# A nanobody against an HPF/RaiA family protein, mutation by mutation

The starting design is a nanobody (VHH) that sits against a helix of an HPF/RaiA family ribosome-associated protein from Oceanospirillaceae, using both its CDRs and its framework.

Target: MITSTLFRHGLKPGAARDQIDHRLQRLERAAPRVTRVDIVVDQVAHQGQANKLYQCHISLRAAGRKTFDIYTNNGSISTAVADAFDQMFDLIRFRGLGAGQAGLAD

Starting nanobody: QWQLVESGGGLVQAGGSLRLSCTASGFAASLRIMGWYRQTAGNEREWVAFIAKNGTTDYADSVKGRFTISRDNAKNTVYLQMNSLKPEDTAVYYCATLAKENGEVYMYWGQGTPVTVSS

Modelled complex:
């Protein structure tokens, strides 16, 4: 499985890098048909707002399947990342991309 | 006891429209992803569309631009608006959802609603 992770607009990864790496390891075990995962974390800046909004984009490729795209937004990078990965694991299950799997636990 | 109840299927002319509904009840936890599959006789079920809890959607290429999925989380209901219907869309349409039970996530299926598109 090929992976890339990008924090745009000078964003510092903080704890989110380790969270992404851990979830990518889980993904590789649970869905061996997945061939590529690209993660982009970006700030979607907002006029006159005290609170920042962050977007996590996961682009996922599986063998014999089209690219899947997941976007999440949150005021916290960590929550945007967690939500994006939760949706990605749900997608893998809903679309039957997992190899011989039982249910995925949280 | 959990249920997934589909409605809105029927007979329609090519170029016409139908709106499918699926209401979920009796699930202990919040539903995660919801969506639709379809099946023709002698073939495996084909994915049509999904909508995630946060509203994120995706579609099979064969229905993009013609079908729209939507969701009312307060009613645990998913909708499929099917426009510009073709004879190739003739199938039994199954509602499907992911739900957590006893710490694990399972996929649940409705009974199906038949859709016939005549030429």
């Amino acid at each position: 499985m090929i992976t890339s992770t990008l924090f745009r607009h000078g964003l510092k990864p903080g704890a989110a890098r380790d969270q992404i790496d851990h979830r990518l390891q889980r993904l590789e075990r649970a869905a061996p048909r997945v061939t590529r995962v690209d993660i982009v974390v970006d700030q979607v800046a907002h006029q006159g707002q005290a609170n920042k909004l962050y977007q996590c984009h996961i682009s996922l490729r599986a063998a014999g399947r089209k690219t899947f795209d997941i976007y999440t937004n949150n005021g916290s990078i960590s929550t945007a990342v967690a939500d994006a990965f939760d949706q990605m694991f749900d997608l893998i299950r809903f679309r039957g991309l997992g190899a011989g799997q039982a249910g995925l636990a949280d | 006891q959990w249920q997934l109840v589909e409605s809105g299927g029927g007979l329609v002319q090519a170029g016409g429209s139908l709106r499918l509904s699926c209401t979920a009840s009796g699930f202990a936890a919040s539903l995660r992803i919801m969506g639709w599959y379809r099946q023709t006789a002698g073939n495996e079920r084909e994915w049509v569309a999904f909508i995630a809890k946060n509203g994120t959607t995706d579609y099979a290429d064969s229905v993009k631009g013609r079908f729209t999925i939507s969701r009312d989380n307060a009613k645990n209901t998913v909708y499929l608006q099917m426009n510009s219907l073709k004879p190739e869309d003739t199938a039994v349409y199954y509602c499907a959802t992911l739900a957590k039970e006893n710490g694990e996530v399972y996929m649940y299926w409705g009974q199906g609603t038949p859709v016939t598109v005549s030429s």

All structures and outcomes here are computed predictions, so real binding may differ. Numbering is sequential along each chain, and residues belong to the nanobody unless marked as the target's.

The pose centers on target F94, which is surrounded by I33, Y37, W47, F50, A96, L98 and M107. Further out, R32 forms a salt bridge with target D90, T56 hydrogen-bonds to target Q87, and D61 pairs with target K66. Each variant is built on, and compared with, the best design so far, which I call the baseline.

## The pocket around target F94 and its flanking loops

Incorporating G35Y in CDR1 and N54Q in CDR2 is predicted to reduce affinity sharply. In the baseline, G35 just grazes target F94 and N54 grazes target Q87. The variant has no reliable pose, so its contacts can't be read. A tyrosine might crowd the space used by the target's ring, but this pair doesn't separate the two mutations.

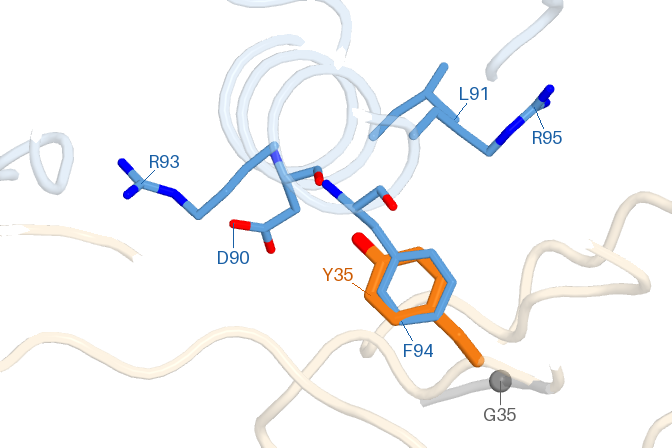
G35Y laid onto the earlier design's pose near target D90, L91 and F94, with the old side chain gray, the new one orange and target residues blue. Dashes in these pictures mark polar contacts in a single prediction; the text counts only contacts that most of the models share.

Here's my read on K100R with M107H, both in CDR3: probably a loss in predicted affinity. K100 only brushes target D106, whereas M107 lies against target F94. Again the variant can't be placed with confidence. Replacing flexible, nonpolar methionine with a more polar ring could spoil that packing, though either mutation might be responsible.

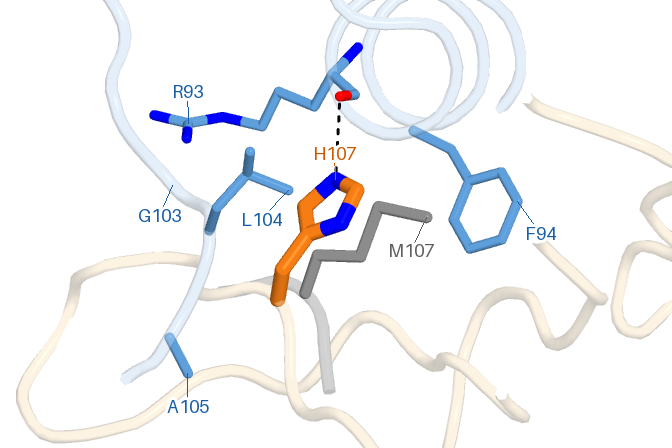
M107H with target R93, F94 and L104.

If the nanobody is given A52L and K53R in CDR2, it is expected to bind more strongly. Neither original residue has a consistent partner. Now L52 lightly meets target I70 and Q87, and R53 forms a salt bridge with target D83, plausibly helped by arginine's reach. N54 also gains a hydrogen bond to the backbone of target Y71, while D61 loses target K66 and L98 loses target F94. The credit belongs to the pair, and both enter the baseline.

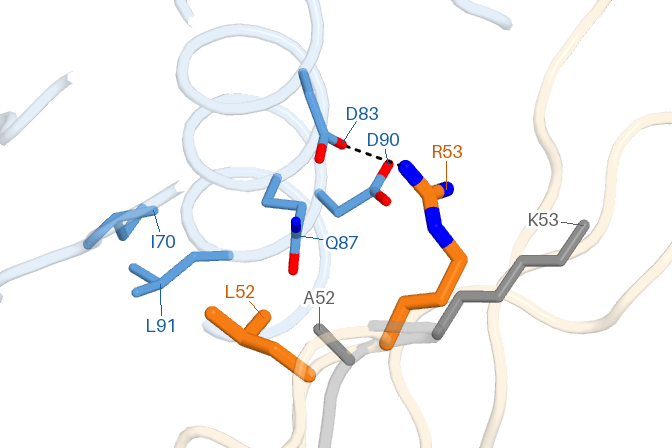
A52L and K53R with target I70, D83, Q87 and D90.

The K100R variant's predicted binding roughly parallels the baseline. K100 has no regular contact in this background, and R100 picks up a salt bridge with target D106. Meanwhile K64 comes near the like-charged target K66, which may offset it. K100 stays. The result also points to M107H as the likelier cause of the earlier loss, although the background has changed.

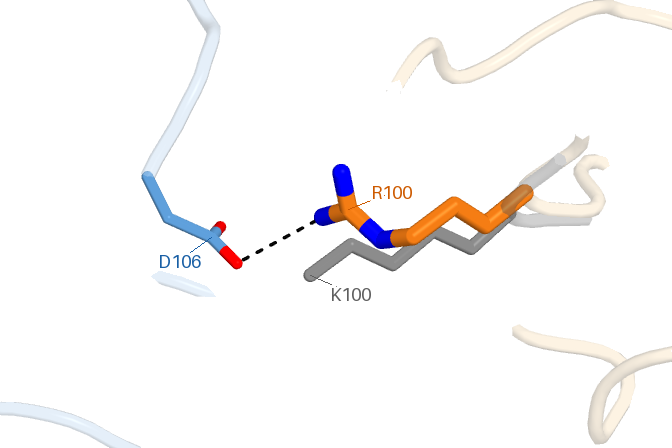
K100R with target D106.

Incorporating I33Y in CDR1 is expected to cut affinity by a large margin. I33 rests against target D90 and F94, a helical turn apart, and with tyrosine no dependable pose emerges. My inference is that this space suits a compact, branched side chain and can't accommodate a long aromatic one.

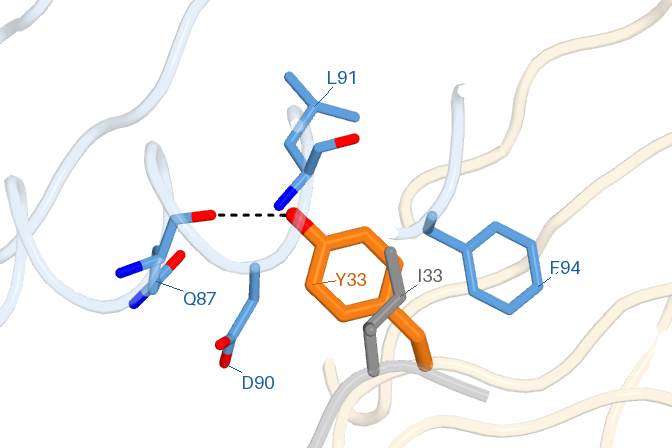
I33Y with target Q87, D90, L91 and F94.

My read on G35L alone: probably a large loss in computed affinity. Glycine's light touch on target F94 gives way to a complex with no trustworthy placement. Both leucine and tyrosine at this position now accompany large losses, which suggests that glycine contributes by leaving room for the target's ring.

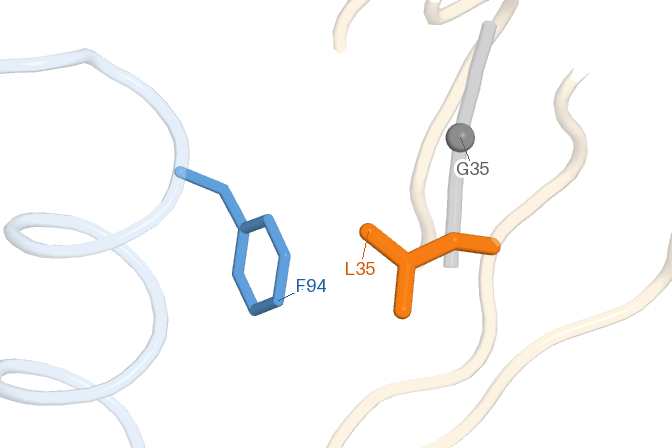
G35L with target F94.

## CDR2 along the target strand, CDR3 along the helix

If CDR2 is edited by T56Q, the nanobody is predicted to bind more strongly. T56 hardly reaches target D69. Q56 hydrogen-bonds to the backbone of target D69 and Y71 and lies against I70 between them. Glutamine's longer arm ends in an amide that both donates and accepts hydrogen bonds, a likely match for an exposed strand edge. L52 and D58 also settle against target F68, and R53 adds a salt bridge with target D90. T56Q is carried forward.

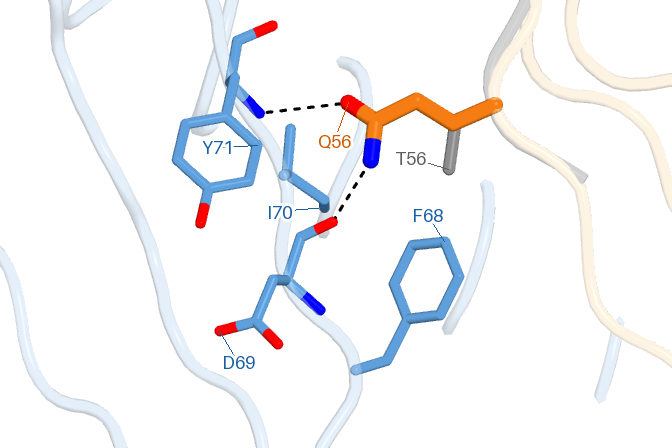
T56Q with target F68, D69, I70 and Y71.

The V105S variant's modelled binding falls far below the baseline. In CDR3, V105 only skims target R93, while serine hydrogen-bonds to target D90 and makes a backbone hydrogen bond with target R93. Those local contacts don't explain the loss. Over in CDR2, however, L52 leaves target F68 and I70, and N54 loses its backbone hydrogen bond to target Q87, so the whole nanobody may have shifted.

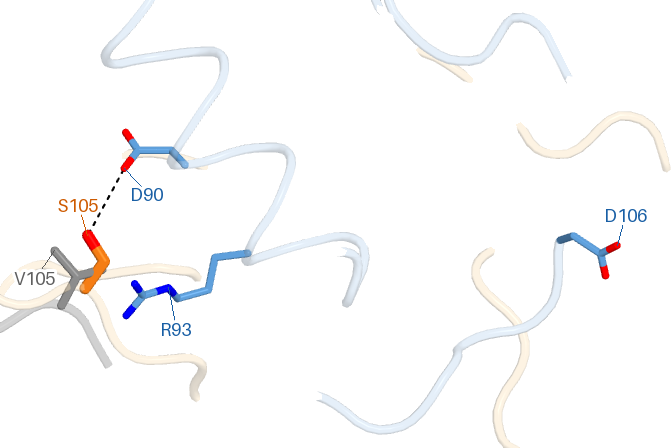
V105S with target D90, R93 and D106.

Incorporating Q56F is predicted to lower affinity greatly. Phenylalanine's side chain can't make glutamine's hydrogen bonds to the strand and manages only a glancing contact with target D69. F50 and L52 also come away from target F68, and L52 from target I70. Taken together, threonine, glutamine and phenylalanine suggest that this position needs both reach and a polar tip.

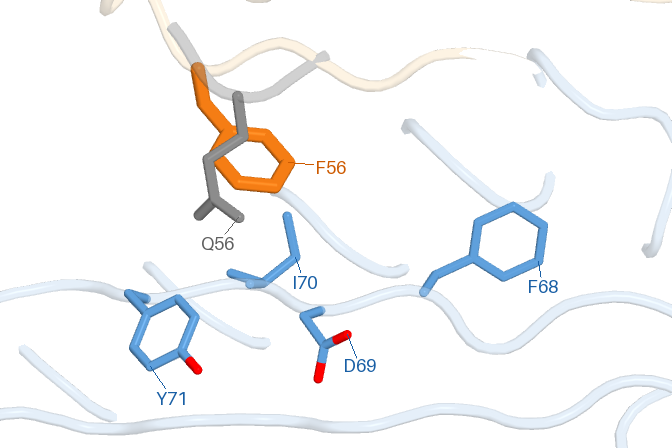
Q56F with target F68, D69, I70 and Y71.

Here's my read on G35Y combined with D58I in CDR2: probably a steep drop in predicted affinity. The baseline has G35 beside target F94 and D58 against target F68, but the variant's pose is too uncertain to interpret. Bulk at position 35 could account for the whole loss, so this says little about isoleucine at 58.

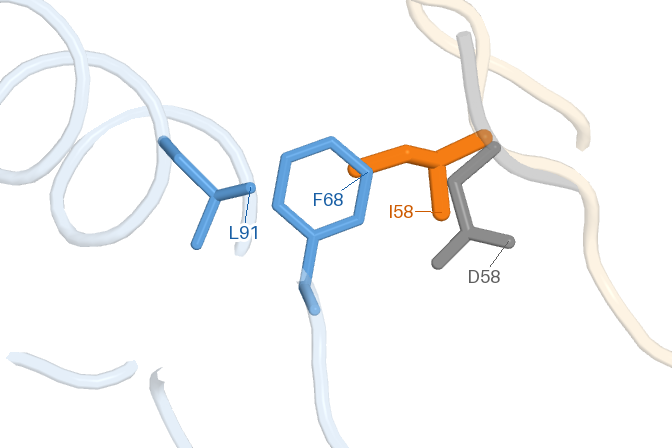
D58I laid onto the earlier design's pose, with target F68 and L91.

If CDR3 carries A99R, the nanobody is expected to bind about as strongly as before. Neither alanine nor arginine holds a contact with the target. Elsewhere, R32 moves near the like-charged target R93 and R53 loses its bridge to target D90, with little net effect. A99 is retained.

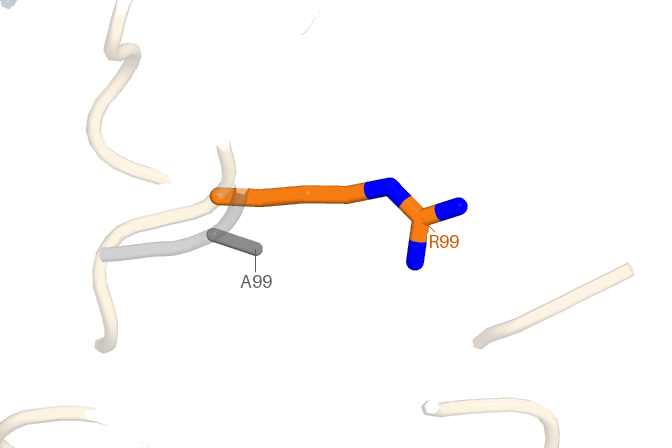
A99R, with no target residue close enough to draw.

The E101V variant's computed binding is about level with the baseline. This CDR3 position has no lasting target contact as either glutamate or valine. Trading a charge for a nonpolar group presumably matters little without a partner, and the baseline keeps E101.

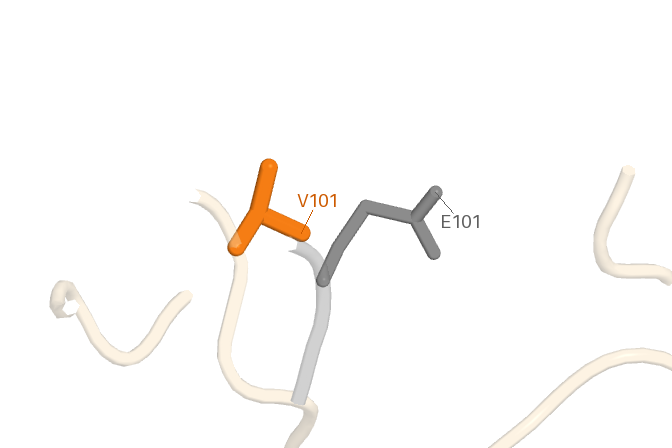
E101V, with no target residue near enough to show.

## Around target D83, Q87 and D90

Incorporating R53N is expected to reduce affinity severely. R53 bridges to target D83 and D90 and lies along target Q87, whereas short, neutral asparagine finds no stable partner. L52 and N54 gain contacts with target Q87, but CDR2 loses packing on target F68 and I70. I infer that arginine's hold on the acidic helix also helps position the loop against the strand.

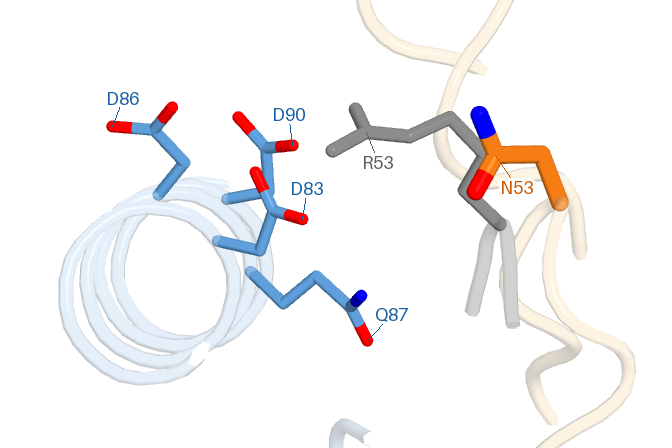
R53N with target D83, D86, Q87 and D90.

My read on L98D in CDR3: probably no real difference in modelled affinity. Leucine rests on target D90 and R93. Aspartate forms a salt bridge with the arginine but sits close to the target's own aspartate, and R32 also approaches target R93. Attraction and repulsion may roughly cancel. L98 stays.

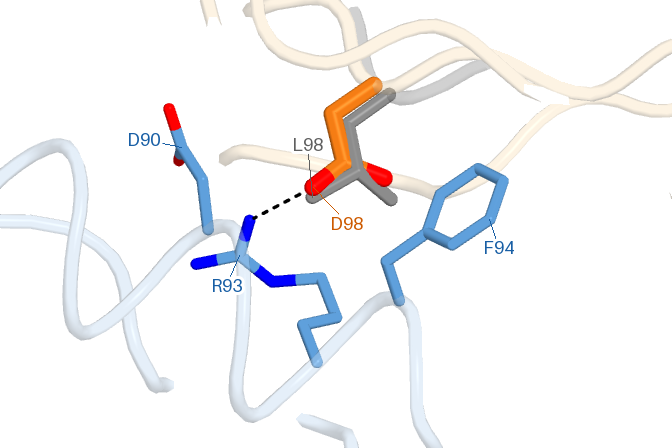
L98D with target D90, R93 and F94.

If N54L is introduced in CDR2, the nanobody is predicted to bind more strongly. Leucine gives up asparagine's hydrogen bond to the backbone of target Y71. It keeps the packing and backbone hydrogen bond with target Q87 and adds packing against target D83. Nearby, L52 closes on target Q87 and the Y59 backbone bonds to target K66, although F50 and L52 release target F68. Better coverage of the helix seems to outweigh what is lost, and N54L joins the baseline.

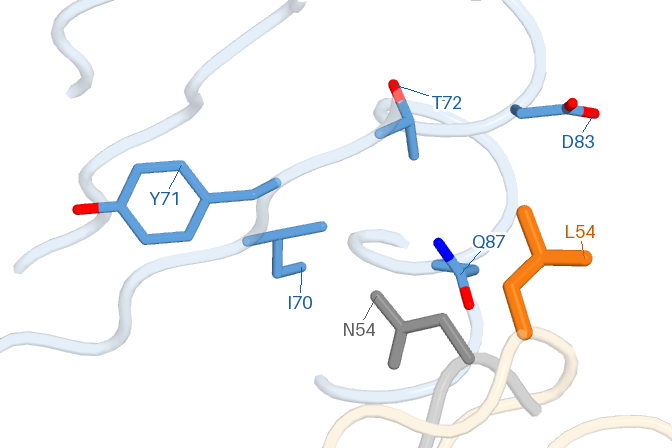
N54L with target I70, Y71, D83 and Q87.

The variant with R53K and L54D underperforms the baseline by a wide margin in predicted binding. Lysine doesn't keep the salt bridge with target D83, echoing its lack of contact in the starting design. D54 hydrogen-bonds to target Q87 but loses leucine's packing, and L52 parts from target I70. A carboxylate near an acidic helix may be unfavorable too, but the two effects can't be separated.

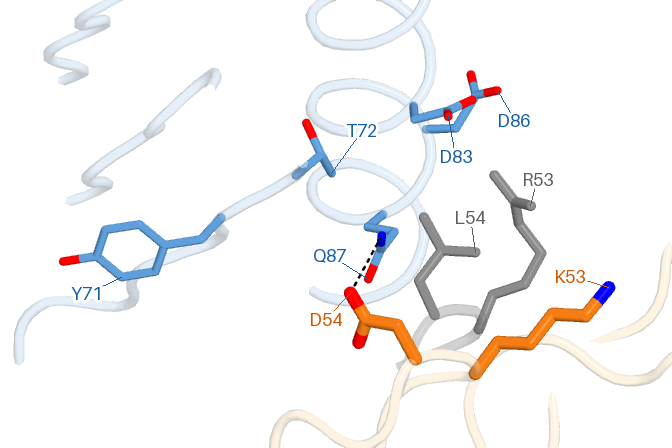
R53K and L54D with target Y71, D83, D86 and Q87.

Incorporating R32H in CDR1 is expected to leave affinity about unchanged. Histidine still lies against target D90, with a hydrogen bond replacing arginine's salt bridge, apparently an adequate substitute. In the framework, Y37 and W109 gain contact with target L104 while W47 loses target F94. R32 is kept.

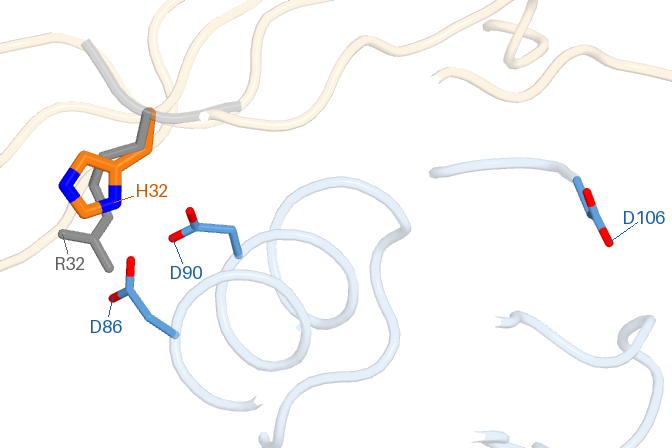
R32H with target D86, D90 and D106.

## The whole interface

The best design carries A52L, K53R, N54L and T56Q, all in CDR2. Its interface is confidently modelled, and it is predicted to bind far better than the starting nanobody.

Best design: QWQLVESGGGLVQAGGSLRLSCTASGFAASLRIMGWYRQTAGNEREWVAFILRLGQTDYADSVKGRFTISRDNAKNTVYLQMNSLKPEDTAVYYCATLAKENGEVYMYWGQGTPVTVSS

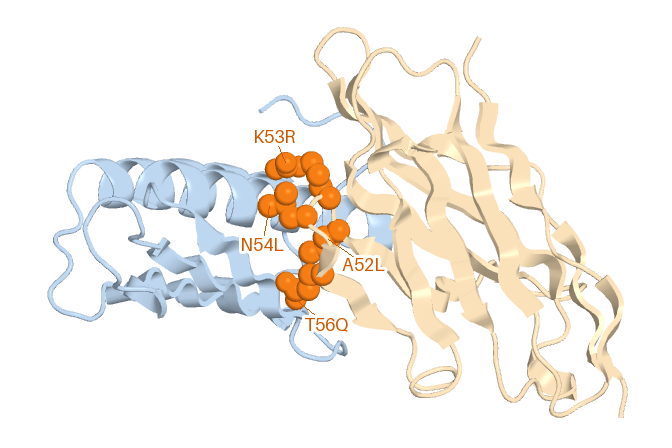
The final complex, with the target pale blue, the nanobody pale orange and the side chains from A52L, K53R, N54L and T56Q as orange spheres.

The predictions favor a largely nonpolar pocket for target F94, lined by I33, Y37, W47, F50, A96 and M107, with glycine at 35. They disfavor added bulk at 33 or 35 and, less certainly, histidine at 107. Beside the pocket, valine at 105 is much preferred to serine, despite serine's extra hydrogen bonds.

In CDR2, they favor arginine at 53 to reach target D83, leucine at 54 to cover target D83 and Q87, and glutamine at 56 to bond with the backbone of target D69 and Y71. Leucine at 52 fits against target I70 and Q87, though it is never tested alone. Avoid asparagine at 53, phenylalanine at 56, and lysine at 53 combined with aspartate at 54.

The substitutions tried at 32 and at 98 through 101 make little predicted difference, even when they add a salt bridge. What the predictions reward is an undisturbed pocket for target F94 and a CDR2 that engages the helix and the neighboring strand together.